# Substitutions in a minibinder against a Mycena lectin

The target is a fucose-specific lectin from Mycena.

Target sequence: MGDVAAVQITNGDSRVLFQDSTSNIVIARVTAPFLSGGTYIGIGPVVPAREVLPSTPIVAITANTATWTAIRIYFLSPANVLSEYIWAPGGFSGGPSCTRCLTAQGIVVQSGKVLYAMANTEFNQFRVGFVNAGQPTTISEAENLGGSWGVATYV

Starting binder: MDEKLKQFFEIAESYGLPLDSDAKEVYRELFEKNGGDAKAFAQYLLDNIDEDQPEIKKALEEFMKKQ

Backbone model:
């Protein structure tokens, strides 16, 4: 099993994201802590394998809310492009055709170096840390602070 | 924007579904993935929602009735 990401809402209901045996990113629902009677239910596809680097890092974030309102996941495409899928109640969207997604910025990441993601309390500003392939001794951050993505490098 | 998708957004807002611009784009992309067919779109979402998502479920049920 490669990298795994997990997110939860305030009551411990959670989602676990990982690559299956054919390299699709999938999502499993975990209804509660297992010692409290929780189980995996409803494993479903998120990102098709053709869009995903085998053994990609996976980073995920969700709003700290009482119900599921939004999830974002970050990973590498086969060309090492920093990629994003976005969830709303009922489904995920993203991919190379998503012109609003971080994916469309064309950021080429040093292999395996998606480092973190975070959001503000309102879940409307996002920061994704990575190592830029062109600047391997630095940390870069893709930021969406209210409508569009930009990139900064910490030198 | 397709008139059926606009109708869905109006219904969903009436049930309190959080519809910021990112959510609207997710739904637009899923609507197109389902061929711009309102019934197919709604059924796709109904098949993929959890029991703890009552606002979207109610919106989809009302939307489906109007098709």
């Amino acid at each position: 099993m490669g990298d795994v990401a997990a997110v939860q809402i305030t009551n411990g209901d959670s989602r676990v994201l990982f690559q299956d045996s054919t390299s699709n990113i999938v999502i499993a629902r975990v209804t509660a802590p297992f010692l409290s009677g929780g189980t995996y239910i409803g494993i479903g596809p998120v990102v098709p394998a053709r869009e995903v680097l085998p053994s990609t890092p996976i980073v995920a974030i969700t709003a700290n809310t009482a119900t599921w309102t939004a999830i974002r996941i970050y990973f590498l495409s086969p060309a090492n492009v920093l990629s994003e899928y976005i969830w709303a109640p009922g489904g995920f969207s993203g991919g190379p055709s998503c012109t609003r997604c971080l994916t469309a910025q064309g950021i080429v990441v040093q292999s395996g170096k998606v480092l973190y993601a975070m959001a503000n309390t309102e879940f409307n500003q996002f920061r994704v840390g990575f190592v830029n392939a062109g600047q391997p001794t630095t940390i870069s951050e893709a930021e969406n602070l209210g409508g569009s993505w930009g990139v900064a490098t910490y030198v | 924007m397709d008139e059926k998708l606009k109708q869905f957004f109006e219904i969903a807002e009436s049930y309190g579904l959080p519809l910021d611009s990112d959510a609207k784009e997710v739904y637009r992309e899923l609507f197109e993935k389902n061929g711009g067919d309102a019934k197919a779109f709604a059924q796709y979402l109904l098949d993929n929602i959890d029991e703890d998502q009552p606002e979207i479920k109610k919106a989809l049920e009302e939307f489906m009735k109007k098709q």

All structures and binding effects described here are predicted, and none is measured.

Trial 1. Swapping in A23I/Q53F is predicted to give a far weaker binder than the starting design, which remains the baseline. Binder A23 in helix 2 grazes target A88, and loop residue Q53 rests on target W87. The variant has no reliable placement, so crowding by the larger side chains is only a possible cause.

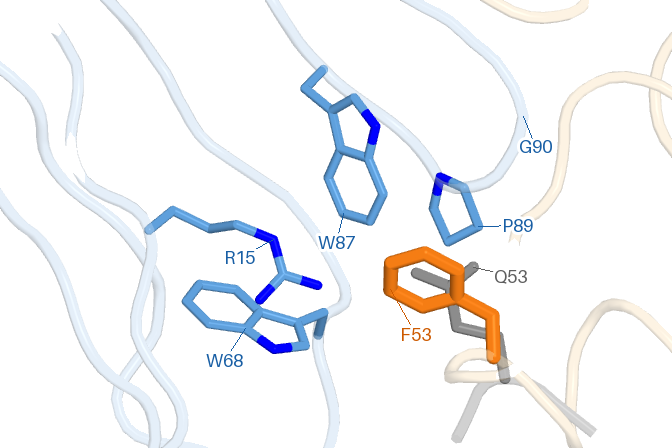
Q53F near target W68, W87 and P89, with the old side chain gray, the new one orange and target residues blue. These views use one predicted model apiece and draw its polar contacts as dashes; the description keeps to bonds found in a majority of the models.

Trial 2. Calculations indicate that L30F/D50E disfavors complex formation. Binder L30 in helix 2 lies against target G91, while loop residue D50 forms salt bridges with target R15 and R29. Glutamate keeps the charge but reaches farther, and phenylalanine adds bulk. Either could spoil the fit, but the modelled complex is too uncertain to tell.

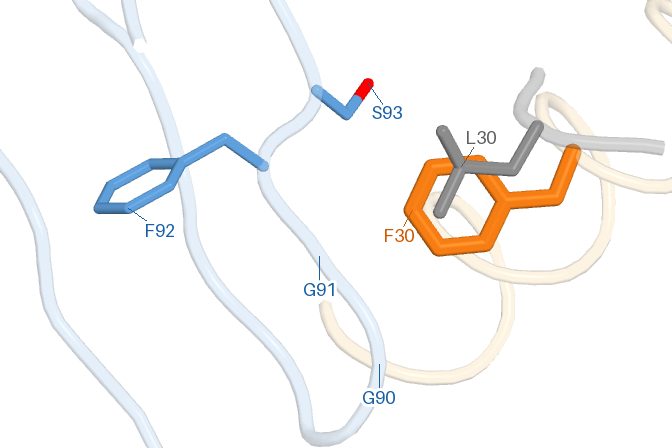
L30F beside target G90, G91, F92 and S93.

Trial 3. Introduced into the binder, P18Q/D52H lowers the predicted affinity. Both positions are in loops: P18 brushes target T69, and D52 sits near the like charge of target D13. Removing that repulsion might seem helpful, but the variant finds no dependable binding position, and the contacts do not explain the loss.

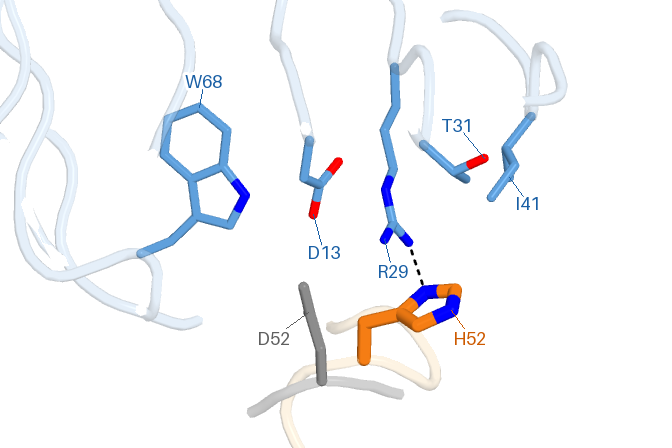
D52H near target D13, R29 and I41.

Trial 4. The V26F/Y27W variant is expected to bind far less strongly. In binder helix 2, V26 nestles against target strand residues I86, A88 and S93. Binder Y27 covers target A88 and P89 and hydrogen-bonds to the P89 backbone. The variant cannot be placed confidently, suggesting little room to enlarge both side chains.

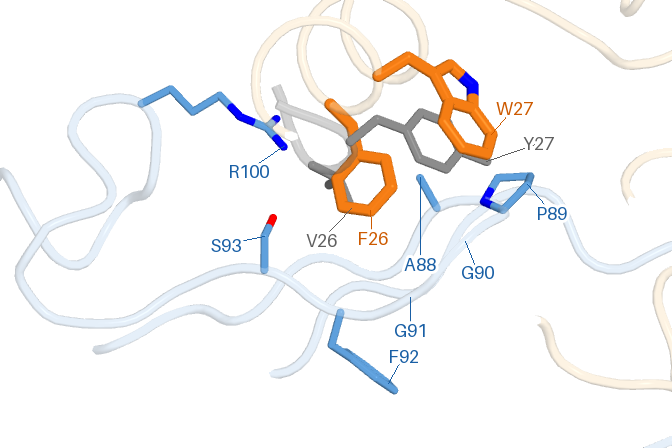
V26F/Y27W beside target A88 through S93.

Trial 5. Swapping in V26I/E51K is predicted to weaken binding. Isoleucine adds just one carbon where binder V26 meets target I86, A88 and S93, while lysine reverses the charge of a binder loop residue with no lasting target contact. Without a trustworthy bound structure, the effects of shape and charge cannot be separated.

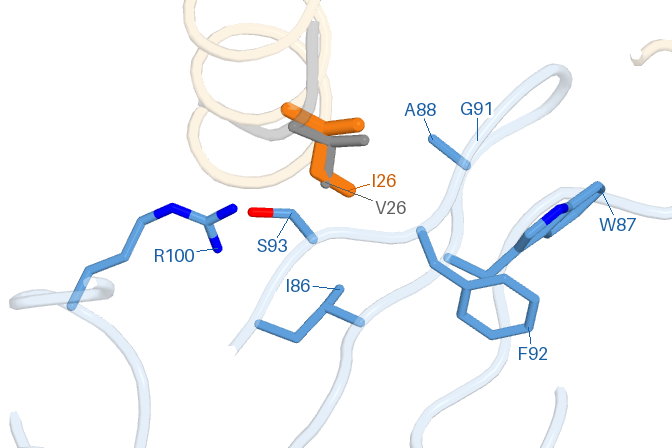
V26I near target I86, A88 and S93.

Trial 6. Calculations indicate that S21D/V26Y strongly disfavors complex formation. Binder S21 in helix 2 has no consistent target partner, and aspartate there adds a charge beside binder D22. Tyrosine may also be too large for the valine's site on target I86, A88 and S93, although no clear binding mode emerges to confirm this.

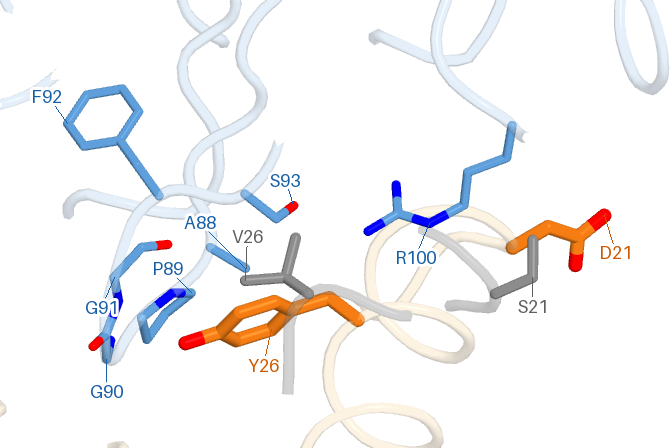
S21D/V26Y near target A88, S93 and R100.

Trial 7. Introduced into the binder, Y27M/N48L sharply reduces predicted affinity. Methionine lacks the ring and hydroxyl of binder Y27, which packs against and hydrogen-bonds to target P89. Binder N48 in helix 3 only skims target G90. Losing the tyrosine is a plausible cause, but it is not tested alone and the variant's placement is uncertain.

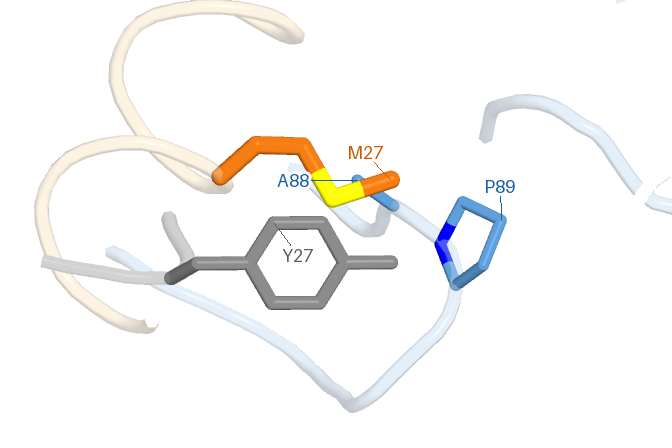
Y27M beside target A88 and P89.

Trial 8. The I49G/E51L variant is expected to bind more strongly and becomes the baseline. These binder loop positions contribute little directly: G49 keeps the isoleucine's light contact with target G90, and both new residues graze target R29. Nearby, binder D50 gains a backbone-to-backbone hydrogen bond with target G90, and binder D52 exchanges its closeness to target D13 for a salt bridge with target R15. Binder P18 now meets target P89, while binder L30 and Q53 lose their packing on target G91 and W87, respectively. Glycine's flexibility may let the loop settle differently.

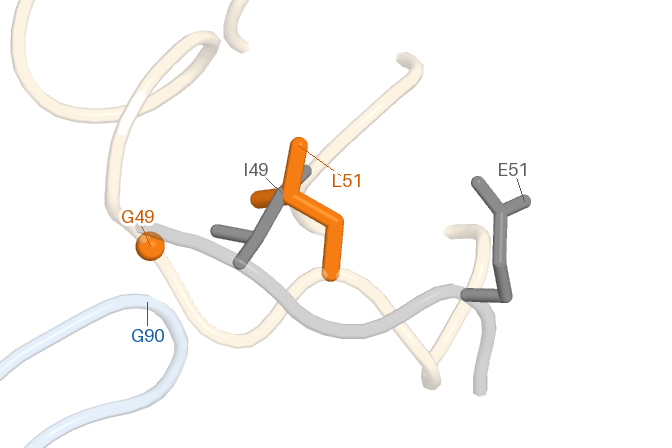
I49G/E51L near target G90, with the old binder laid onto the new pose.

Trial 9. Swapping in E25Y/E29D is predicted to give a stronger binder, and both substitutions are carried forward. In binder helix 2, E25 leans only on target R100, whereas Y25 spreads across target I86, S93, C98 and R100 and hydrogen-bonds to the G94 backbone. Binder D29 keeps the glutamate's packing and hydrogen bond with target S93 but loses its salt bridge to target R100, which gains a hydrogen bond with binder S21. The ring's broader packing may outweigh the lost charge pair.

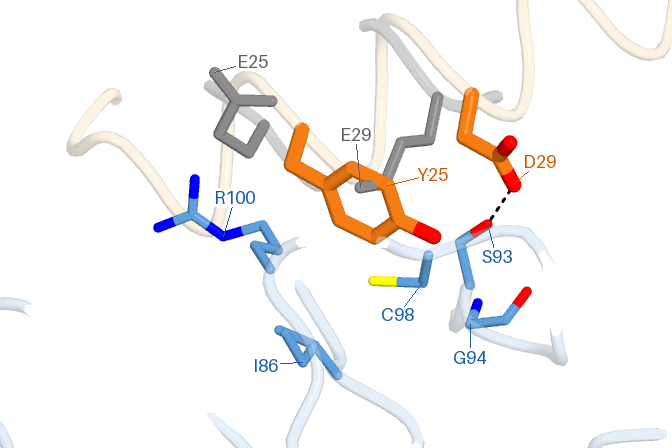
E25Y/E29D with target I86, S93, G94, C98 and R100.

Trial 10. Calculations indicate that D22T/Y27W strongly disfavors complex formation. Binder D22 in helix 2 forms salt bridges with target R72 and R100; neutral threonine instead hydrogen-bonds to R72 and touches target A70. Binder W27 keeps the tyrosine's interactions with target P89 but leaves A88, and binder S21 loses its bond to target R100. Poorer charge pairing and poorer packing may both contribute.

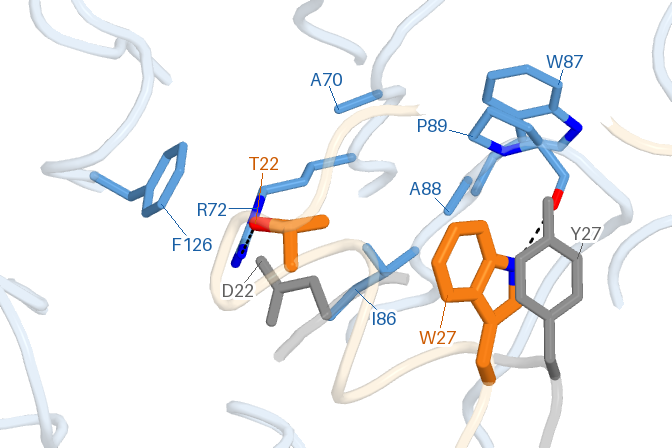
D22T/Y27W with target A70, R72, A88 and P89.

Trial 11. Introduced into the binder, Q53I/I56F improves predicted affinity and joins the baseline. Binder Q53, by now resting on target W68 and bonded to its backbone, gives way to an isoleucine that contacts target W68, W87 and P89. In binder helix 4, F56 extends the old contact with target P89 to G90. Nonpolar side chains plausibly suit this cluster of rings. Binder D50 loses its salt bridge to target R15 but gains a hydrogen bond to target W87, and the binder N48 backbone bonds to target R29.

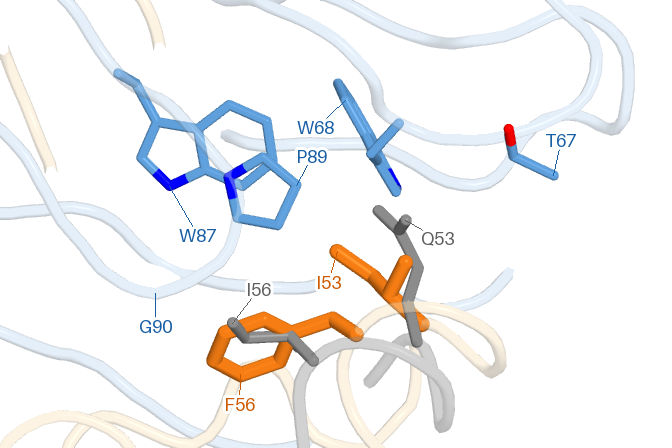
Q53I/I56F with target W68, W87, P89 and G90.

Trial 12. The L30K/K33R variant is expected to bind less strongly. Binder K30 keeps the leucine's contact with target G91, adds G90 and hydrogen-bonds to the F92 backbone. Farther along binder helix 2, position 33 only brushes target G94 with either side chain. However, binder Y27 loses its hydrogen bond to target P89, and binder L45 leaves target G90, so the new contacts may displace better ones.

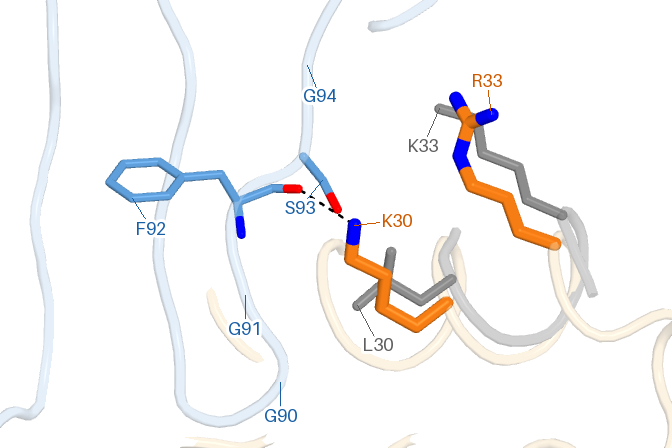
L30K/K33R beside target G90 through G94.

Trial 13. Swapping in L45R/N48S is predicted to leave a far weaker binder. In binder helix 3, R45 replaces the leucine's packing on target G90 with a hydrogen bond to its backbone, while S48 loses the backbone-mediated bond to target R29. Binder Y27, L30 and D50 also lose packing, suggesting a looser fit around this target turn.

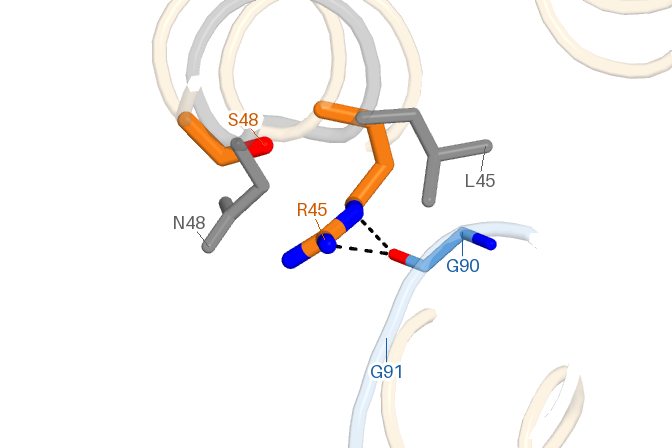
L45R/N48S near target G90 and G91.

Trial 14. Calculations indicate that V26T/Y27V strongly disfavors complex formation. Threonine resembles valine in shape but brings a hydroxyl to the site on target I86 and A88. Valine at binder position 27 lacks the tyrosine's reach and hydrogen-bonding group for target P89. Both explanations are tentative because the bound arrangement is unresolved.

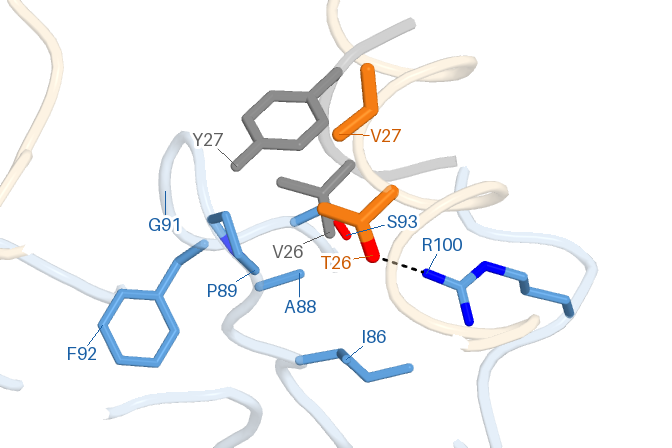
V26T/Y27V near target I86, A88, P89 and S93.

Trial 15. Introduced into the binder, A23G/E55R severely compromises predicted affinity. Glycine removes the methyl group grazing target A88 and may destabilize binder helix 2. Arginine reverses the charge of binder E55, which hydrogen-bonds to target T67 from helix 4. No reliable complex is available to distinguish these effects.

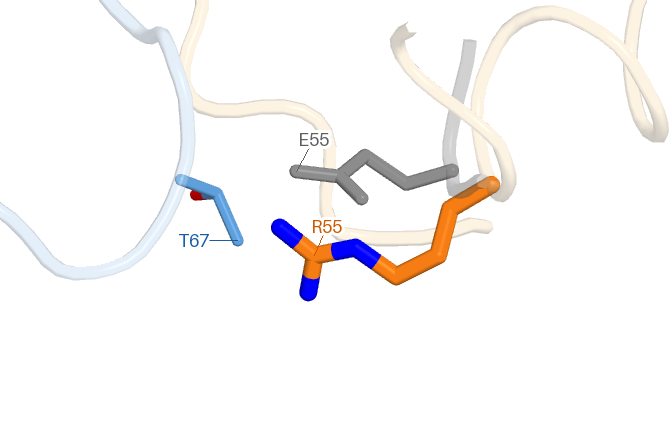
E55R near target T67, with the variant laid onto the earlier design's pose.

Trial 16. The P18Q/I53Y variant is expected to bind far less strongly. Binder Q18 loses the proline's contact with target T69, and binder Y53 retains target P89 but not W68 or W87. Binder D50 also parts from target W87. Together with trial 1, this suggests that an aromatic ring fits poorly at position 53, although neither trial isolates it.

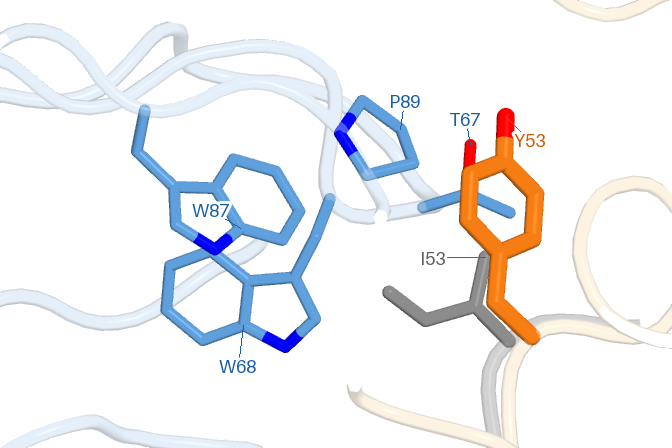
I53Y with target T67, W68, W87 and P89.

The best design comes from trial 11, carries E25Y/E29D/I49G/E51L/Q53I/I56F, and is predicted to bind far better than the start, with a confidently modelled interface.

Final binder: MDEKLKQFFEIAESYGLPLDSDAKYVYRDLFEKNGGDAKAFAQYLLDNGDLDIPEFKKALEEFMKKQ

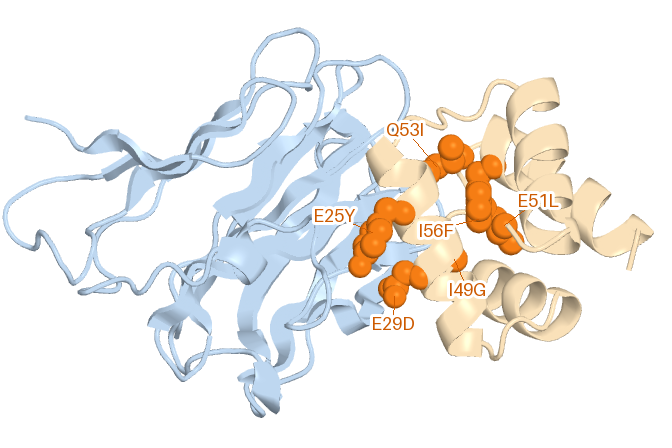
The final complex, with the target pale blue, the binder pale orange and side chains that differ from the start as orange spheres.

The predictions favor a binder that wraps the target's strands and turn from I86 to S93. On binder helix 2, they favor a compact nonpolar V26 against target I86, A88 and S93, flanked by tyrosines: Y25 toward target C98 and R100, and Y27 bonded to the target P89 backbone. Nonpolar binder L30, L45 and F56 cover the target turn from P89 to G91, while aliphatic I53 meets target W68 and W87.

Around this core, the predictions favor acidic binder residues: D22 for target R72 and R100, D50 for target R29, and D52 for target R15 despite nearby D13. Binder D29 and E55 hydrogen-bond to target S93 and T67, respectively, and the G49/L51 pair appears to help position the binder loop.

The disfavored variants include those that replace binder V26 or Y27, remove the charge at 22, put an aromatic ring at 53, or put a positive charge at 30, 45 or 55. Because every trial pairs two substitutions, these preferences at individual positions remain inferences.